# Fitting a nanobody to a mixed polar and nonpolar site

How does a binder cover greasy side chains while accommodating the charges beside them? The target, a bacterial regulatory protein, poses this problem with a site that combines valine, leucine and isoleucine on its strands with arginine, aspartate and histidine. The binder is a nanobody, numbered sequentially along its chain rather than by an antibody scheme. All structures and binding effects here are predictions, not experimental findings.

Target sequence: MAAVTTEVLNIGFGNVVLRPRIVAILSARSSKDSKAVFSEPMKRLRDDAREAGRLVDATCGRRTQTLIVTDSGHVILSAIQSSTLAQRLGGSDEIRERT

Starting nanobody: QVQLVESGGGSVQAGGSLRLSCAASGNIRSILTAGWFRQAPGKEREGVAALQLLTLNPYYADSVKGRFTVSLDNAKNTVYLQMNSLKPEDTALYYCAAAGPLVNSLEQMSKSELYWGQGTQVTVSA

The two are predicted to dock like this:
Amino acid sequence: MAAVTTEVLNIGFGNVVLRPRIVAILSARSSKDSKAVFSEPMKRLRDDAREAGRLVDATCGRRTQTLIVTDSGHVILSAIQSSTLAQRLGGSDEIRERT
Amino acid sequence: QVQLVESGGGSVQAGGSLRLSCAASGNIRSILTAGWFRQAPGKEREGVAALQLLTLNPYYADSVKGRFTVSLDNAKNTVYLQMNSLKPEDTALYYCAAAGPLVNSLEQMSKSELYWGQGTQVTVSA
Repeated sequence: MAAVTTEVLNIGFGNVVLRPRIVAILSARSSKDSKAVFSEPMKRLRDDAREAGRLVDATCGRRTQTLIVTDSGHVILSAIQSSTLAQRLGGSDEIRERT
Repeated sequence: QVQLVESGGGSVQAGGSLRLSCAASGNIRSILTAGWFRQAPGKEREGVAALQLLTLNPYYADSVKGRFTVSLDNAKNTVYLQMNSLKPEDTALYYCAAAGPLVNSLEQMSKSELYWGQGTQVTVSA
């Protein structure tokens, strides 16, 4: 039986977050001059969380793609695109077969 | 207020295994790190293992790495300590503890204000 069935979200590099504690999945990137850049509102959210001691960096040094907001007020940075994480949360009806 | 109740202690021969349980109740949303401490007679209490309750990152004392595993059953609000390859020096009173903040090490947890369980005895005979 697989250890990760419905309780966690895989956020990259072996890191997970408990699904019931997730409040929001936010894209770190937005368009500026036809380029995807780290948006200023998301930089502010990240920096405010860092200053409050509530930032968790799960990117392993890769580009931040997503900010995950928890019900405890923490912000978790992931290098996985927000659309991919949102699909993982919403894709329960298509869970692959297990043995 | 948070209440912690340990169970699963007992006696076992060296090389054996035990699983400790820590059931949490009360305002459990207010705790973000849970873990295990132990105290042998005449010794200072020491951190054994801790688990971040948002991200499930574990931390272990060097003396138990590879032998002990901390885990969470979120549906039951219960943290476990699976203890394998037990040694006589693992004999101690084991306490469950919980901290409000999300901490990043056993040292940081030891310095936090903690909720405590009553303790459960583990005895490992040669």

Every swap is in the binder and is made on the running best, initially the starting nanobody.

## L32F + L53I + L56M + L102W

Binder L32 (CDR1) rests on target S72, and L102 (CDR3) on target H74. In CDR2, L53 grazes target L18, while L56 lies against target V16 and L18. The swaps are predicted to reduce affinity sharply. No reliable pose emerges; the large rings may crowd the site, but four simultaneous changes obscure the cause.

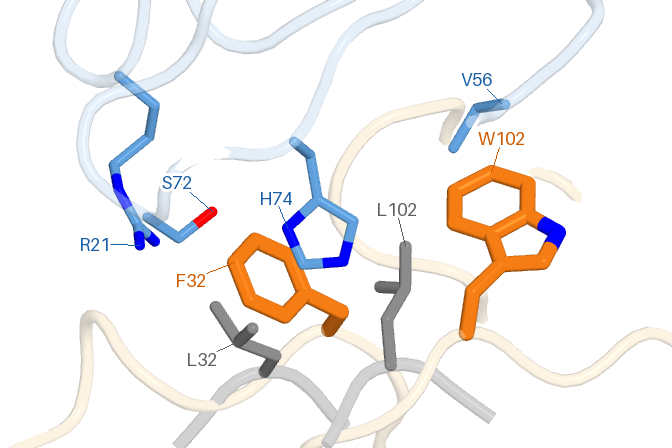
L32F and L102W near target R21, V56, S72 and H74, with old side chains gray, new ones orange and target residues blue. Here and below, any dashes link polar atoms that lie close in one sampled model; the description keeps to bonds found in a majority of the models.

## L32I + L54Y

Binder L32 contacts target S72. In CDR2, L54 forms a backbone-to-backbone hydrogen bond with target L18 and nestles against target R21 and H74. The model says this pair greatly weakens the interface, leaving no dependable pose. Tyrosine may be too bulky to preserve that backbone pairing, though I32 could also be responsible.

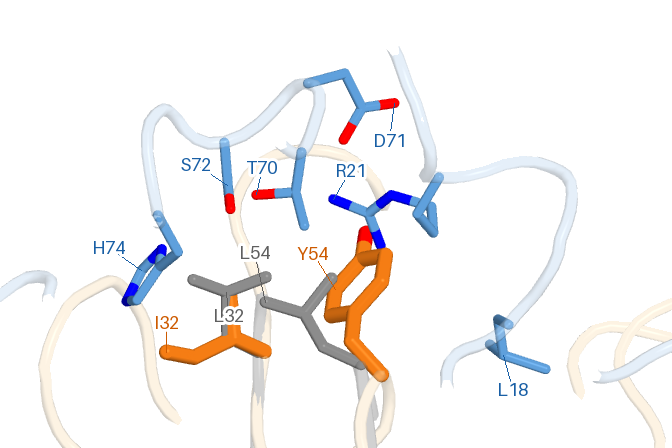
L54Y and L32I with target L18, R21, S72 and H74.

## A99V + V103L

Neither of these CDR3 residues has a steady target contact. With both enlarged, the binder is predicted to bind more tightly, and this becomes the running best. V99 and L103 make no steady contact either, so contacts do not explain the gain. The extra bulk might help support the loop.

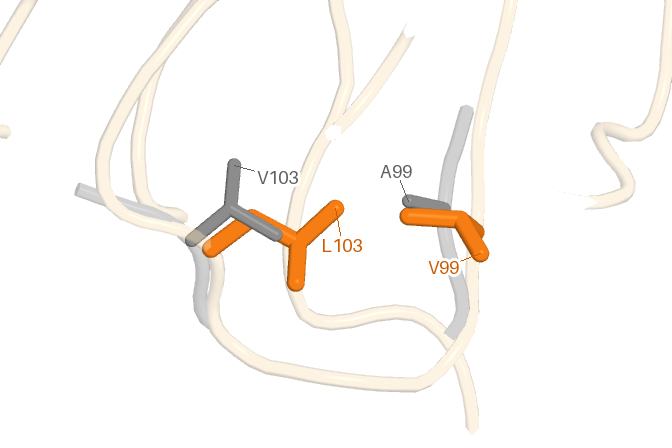
A99V and V103L, with no target residue close enough to draw.

## L32P + L54H + T55I + L102A

Binder L32 and L102 touch target S72 and H74 respectively, L54 now also reaches target T70, and T55 (CDR2) brushes target V16, V17 and I76. Predicted binding drops steeply, and the pose becomes uncertain. Proline restricts the backbone, histidine adds polarity and alanine removes packing surface, any of which could matter.

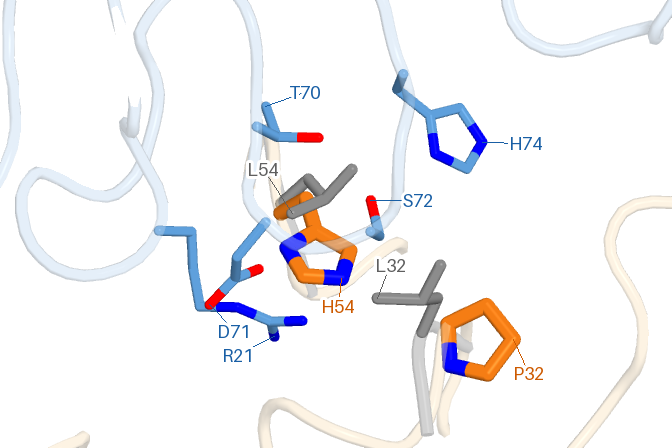
L54H and L32P near target R21, T70, S72 and H74.

## T55M + L102F + N104S + M109F

Binder T55 only skims the target's strands, L102 leans on target H74, and N104 and M109 (CDR3) have no steady contact. In the prediction, this set outperforms the running best and replaces it.

M55 packs against target N15, V56 and I76, while F102 covers target V56 as well as H74. S104 and F109 make no steady contact, and binder L56 loses its packing on target V16. A flexible methionine and a broad aromatic ring plausibly bury more nonpolar surface, although no swap is tested alone.

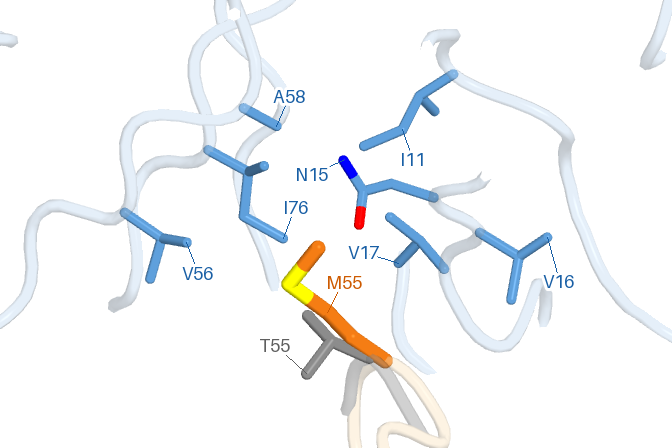
T55M among target N15, V16, V17, V56 and I76.

## L53I + L56I

Binder L53 grazes target L18, and L56 now only brushes target V8 and V16. Modelled affinity is compromised by the two isoleucines, so the leucines stay. I53 lightly touches target L18 and R21, and I56 packs on L18. These contacts do not explain the loss; branching next to the backbone may suit CDR2 less well.

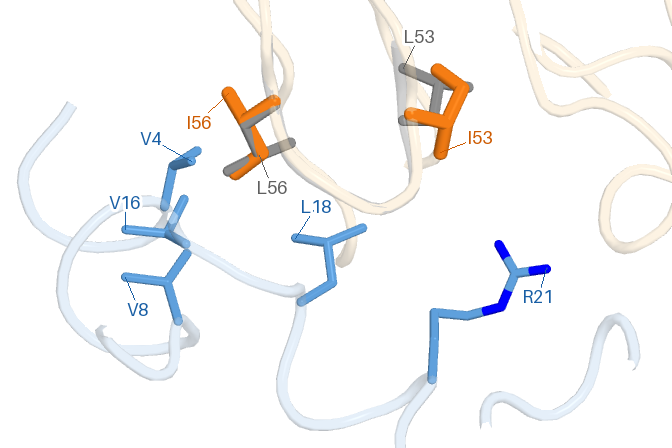
L56I and L53I beside target V8, V16, L18 and R21.

## R29K + L32M + L53F + L56G

Binder R29 (CDR1) forms a salt bridge with target D71 and a backbone hydrogen bond to target R21, despite R21's like charge. L32 meets target S72, while L53 and L56 touch the strands lightly. The swaps are predicted to cut affinity severely, with no trustworthy pose. Lysine keeps the charge but lacks arginine's forked tip, and glycine may loosen CDR2.

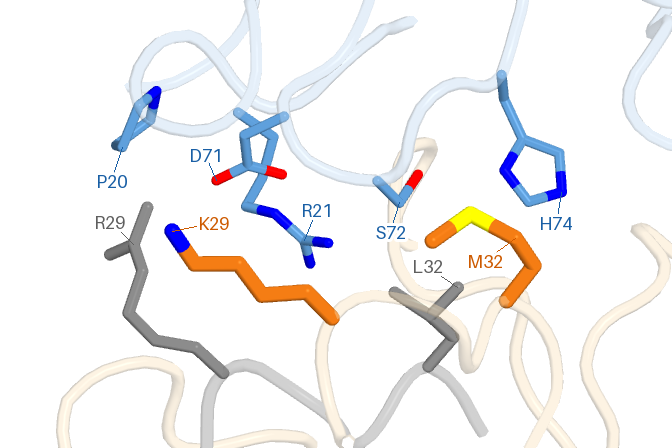
L32M and R29K near target R21, D71 and S72.

## L53K + F102Q

Binder L53 skims target L18, and F102 covers target V56 and H74. The model says the interface is much weaker and cannot place the binder reliably. Both swaps put polar groups beside nonpolar target surface, where shedding water is probably costly.

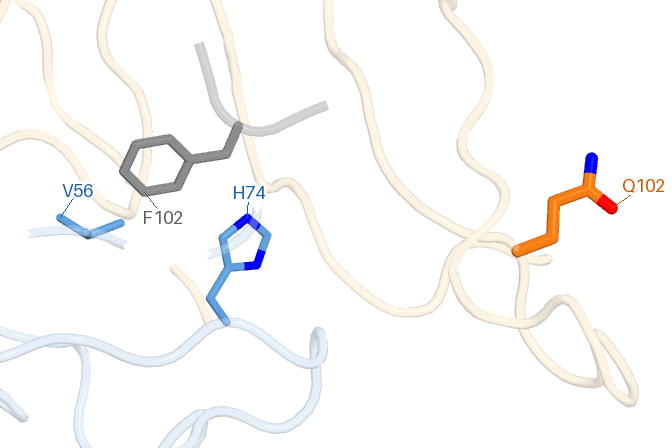
F102Q beside target V56 and H74.

## I31T + L32P + L53A + F102I

Binder I31 (CDR1) and L53 graze target R21 and L18 respectively; L32 sits on target S72, and F102 on target V56 and H74. The modelled binder holds far less tightly and has no settled pose. Every replacement is smaller, suggesting lost packing, and proline may also distort CDR1.

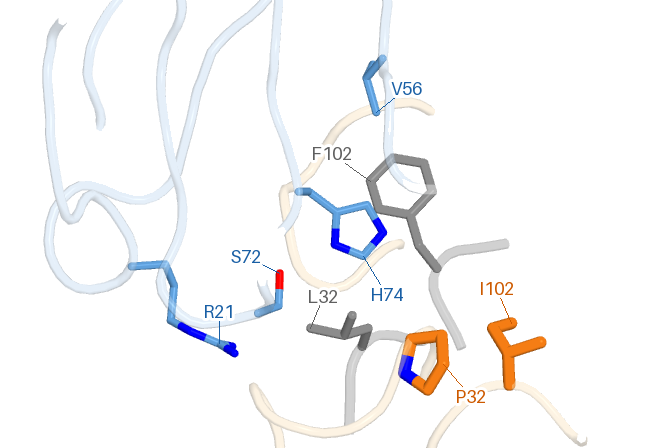
L32P and F102I with target V56, S72 and H74.

## L32R + N57L

Binder L32 lies against target S72, while N57 (CDR2) just reaches target N15. Computed binding falls sharply, without a convincing pose. Arginine would bring another positive charge near target R21, though leucine's effect at 57 cannot be separated out.

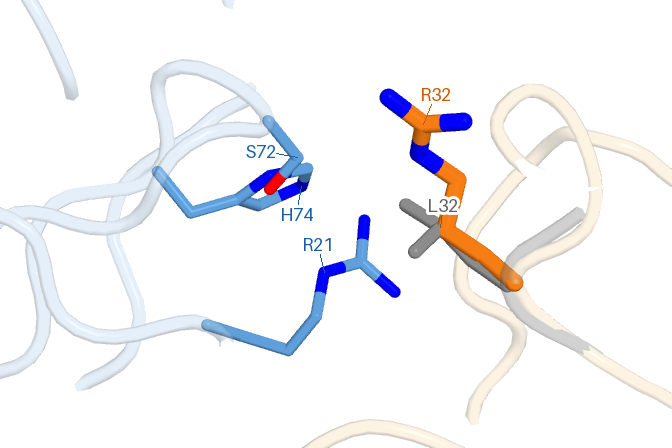
L32R near target R21, S72 and H74.

## R29M + L54V

Binder R29 pairs with target D71. L54 bonds to the target L18 backbone and fits against target R21, T70, H74 and I76. The variant is predicted to underperform the running best by a wide margin, and its placement is uncertain. Methionine cannot form the salt bridge, and valine may be too short to fill leucine's place.

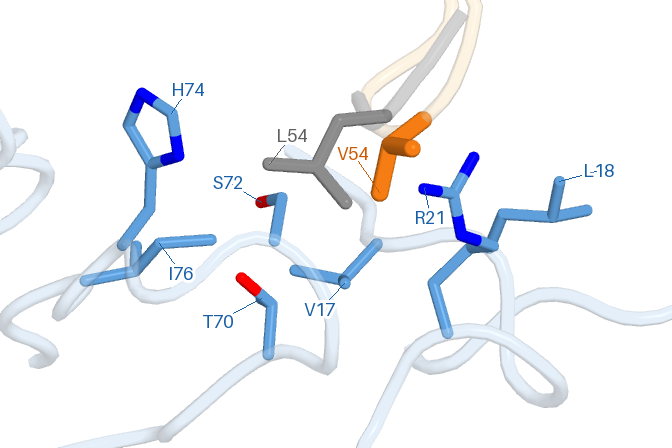
L54V among target L18, R21, T70, H74 and I76.

## L32F + L54M + L56T + F102K

Binder L32, L54 and F102 pack around target S72 and H74, while L56 brushes target V8 and V16. Predicted affinity is badly compromised, and no clear pose remains. Lysine trades a flat ring for a charge beside target V56, one plausible cause among several.

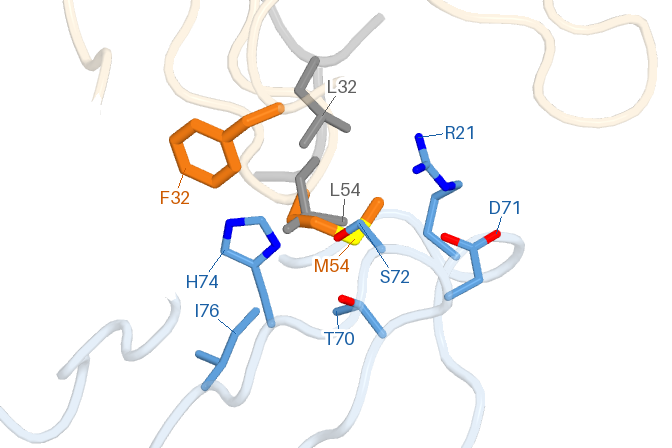
L54M and L32F near target R21, T70, S72 and H74.

## P101R + S110A

Neither CDR3 residue contacts the target steadily. The swaps enhance predicted affinity, making this the running best. R101 and A110 also lack steady contacts, but binder framework residue L72 gains a backbone hydrogen bond to target T6. Removing proline might let CDR3 relax and the binder settle differently, an indirect effect that the contacts cannot establish.

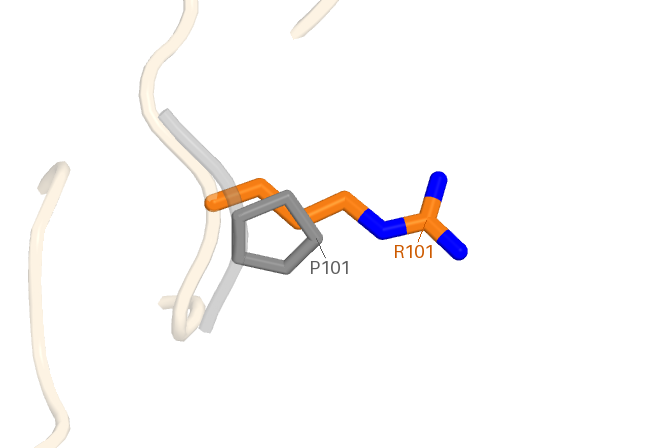
P101R, with no target residue near enough to show.

## L32T + L53P + L54K + L56K

Binder L32 touches target S72, L54 pairs with the target L18 backbone, and L53 and L56 skim the strands. The model says these swaps greatly weaken the interface, yielding no credible pose. Proline may bend CDR2 out of register, and K54 would sit near the like charge of target R21.

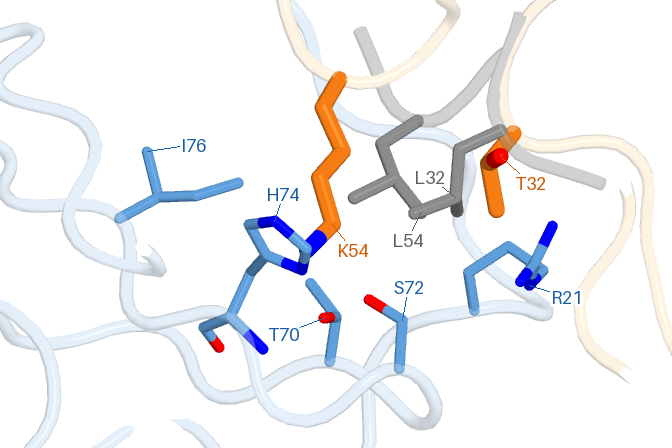
L54K and L32T beside target R21, T70, S72 and H74.

## L54Y + N57Q

Binder L54 packs against target R21, T70 and H74, and N57 grazes target N15. With this pair, the binder is expected to bind far less tightly, and its pose is unresolved. L54Y has now fared poorly with two different partners, which suggests, without proving, that the ring does not fit.

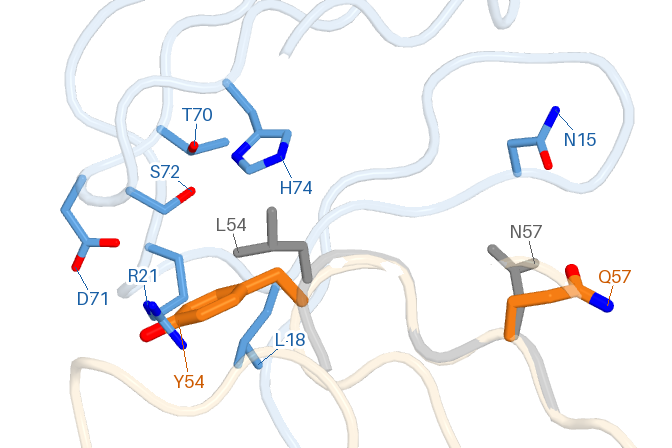
L54Y and N57Q with target N15, L18, R21 and H74.

## R29Y + L53Y + L54I + F102R

Binder R29 bridges to target D71, L53 brushes target L18, and L54 and F102 share target H74. Predicted binding plunges, leaving no reliable pose. Losing the salt bridge while reshaping both contacts on H74 probably disturbs too much at once.

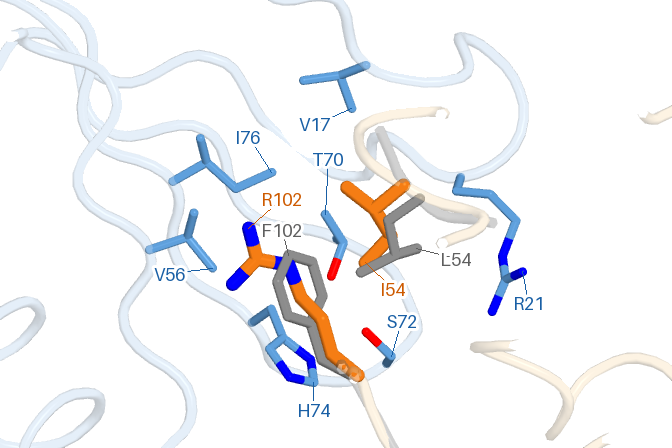
L54I and F102R near target R21, V56, T70 and H74.

## R29I + I31R + L53T + F102I

Binder R29 pairs with target D71, I31 and L53 graze target R21 and L18 respectively, and F102 covers target V56 and H74. The set falls far below the running best in the prediction, with no assured pose. Moving arginine to 31 may exchange attraction to D71 for repulsion from R21, while isoleucine offers less surface than F102.

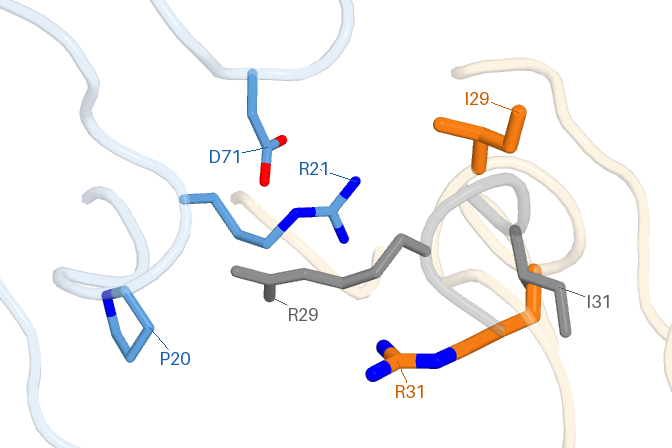
R29I and I31R beside target P20, R21 and D71.

## I31T + L32H + L53N + F102S

Binder I31 and L53 lightly touch target R21 and L18 respectively; L32 rests on target S72, and F102 on target V56 and H74. Computed affinity is heavily compromised, and the pose is doubtful. All four replacements are more polar, likely weakening the drive to bury these surfaces.

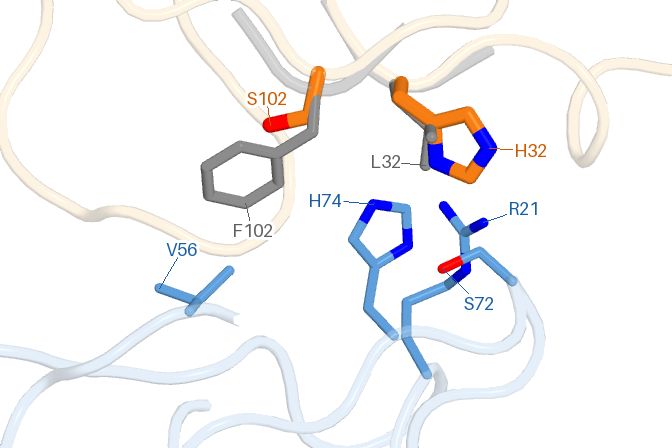
F102S and L32H with target V56, S72 and H74.

## L53Q + L56Q

Binder L53 skims target L18, and L56 skims target V8 and V16. The glutamines are predicted to reduce affinity greatly, and no dependable pose results. Such light contacts hardly explain so large a loss; the leucines may also help shape CDR2.

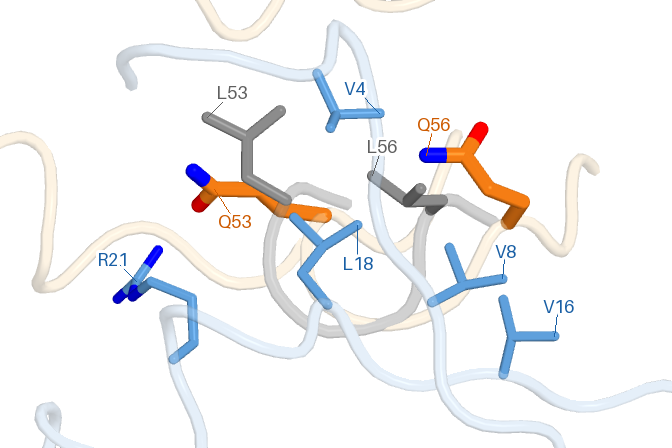
L56Q and L53Q near target V8, V16 and L18.

## What this target wants from a binder

The best design overall carries A99V + V103L, T55M + L102F + N104S + M109F, and P101R + S110A. It is predicted to bind far better than the start, and its interface is modelled with confidence.

Final nanobody: QVQLVESGGGSVQAGGSLRLSCAASGNIRSILTAGWFRQAPGKEREGVAALQLLMLNPYYADSVKGRFTVSLDNAKNTVYLQMNSLKPEDTALYYCAAVGRFLSSLEQFAKSELYWGQGTQVTVSA

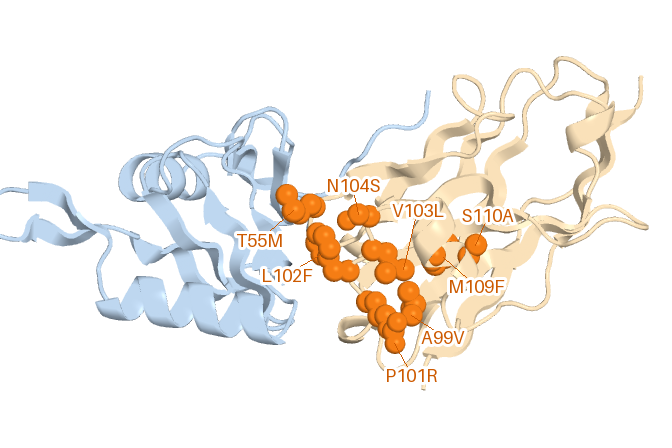
The whole final complex, with the target pale blue, the binder pale orange and side chains changed from the start as orange spheres.

The predictions favor leucine at binder position 54, bonded through its backbone to target L18 and packed against target R21, T70 and H74. They favor a long, flexible nonpolar side chain such as M55 against target N15 and I76, and an aromatic one such as F102 over target V56 and H74. In CDR1, R29 supplies the charge for target D71, and L32 covers target S72. The framework adds a backbone hydrogen bond from binder L72 to target T6, and packing of binder N74 on target L18.

The predictions disfavor replacing R29 or the leucines at 32, 53, 54 and 56, even with similar residues, and disfavor small, polar or charged side chains at 102. Swaps always come in groups here, so each preference is an inference. The more promising room for change lies at position 55 and in CDR3, including residues with no steady target contact.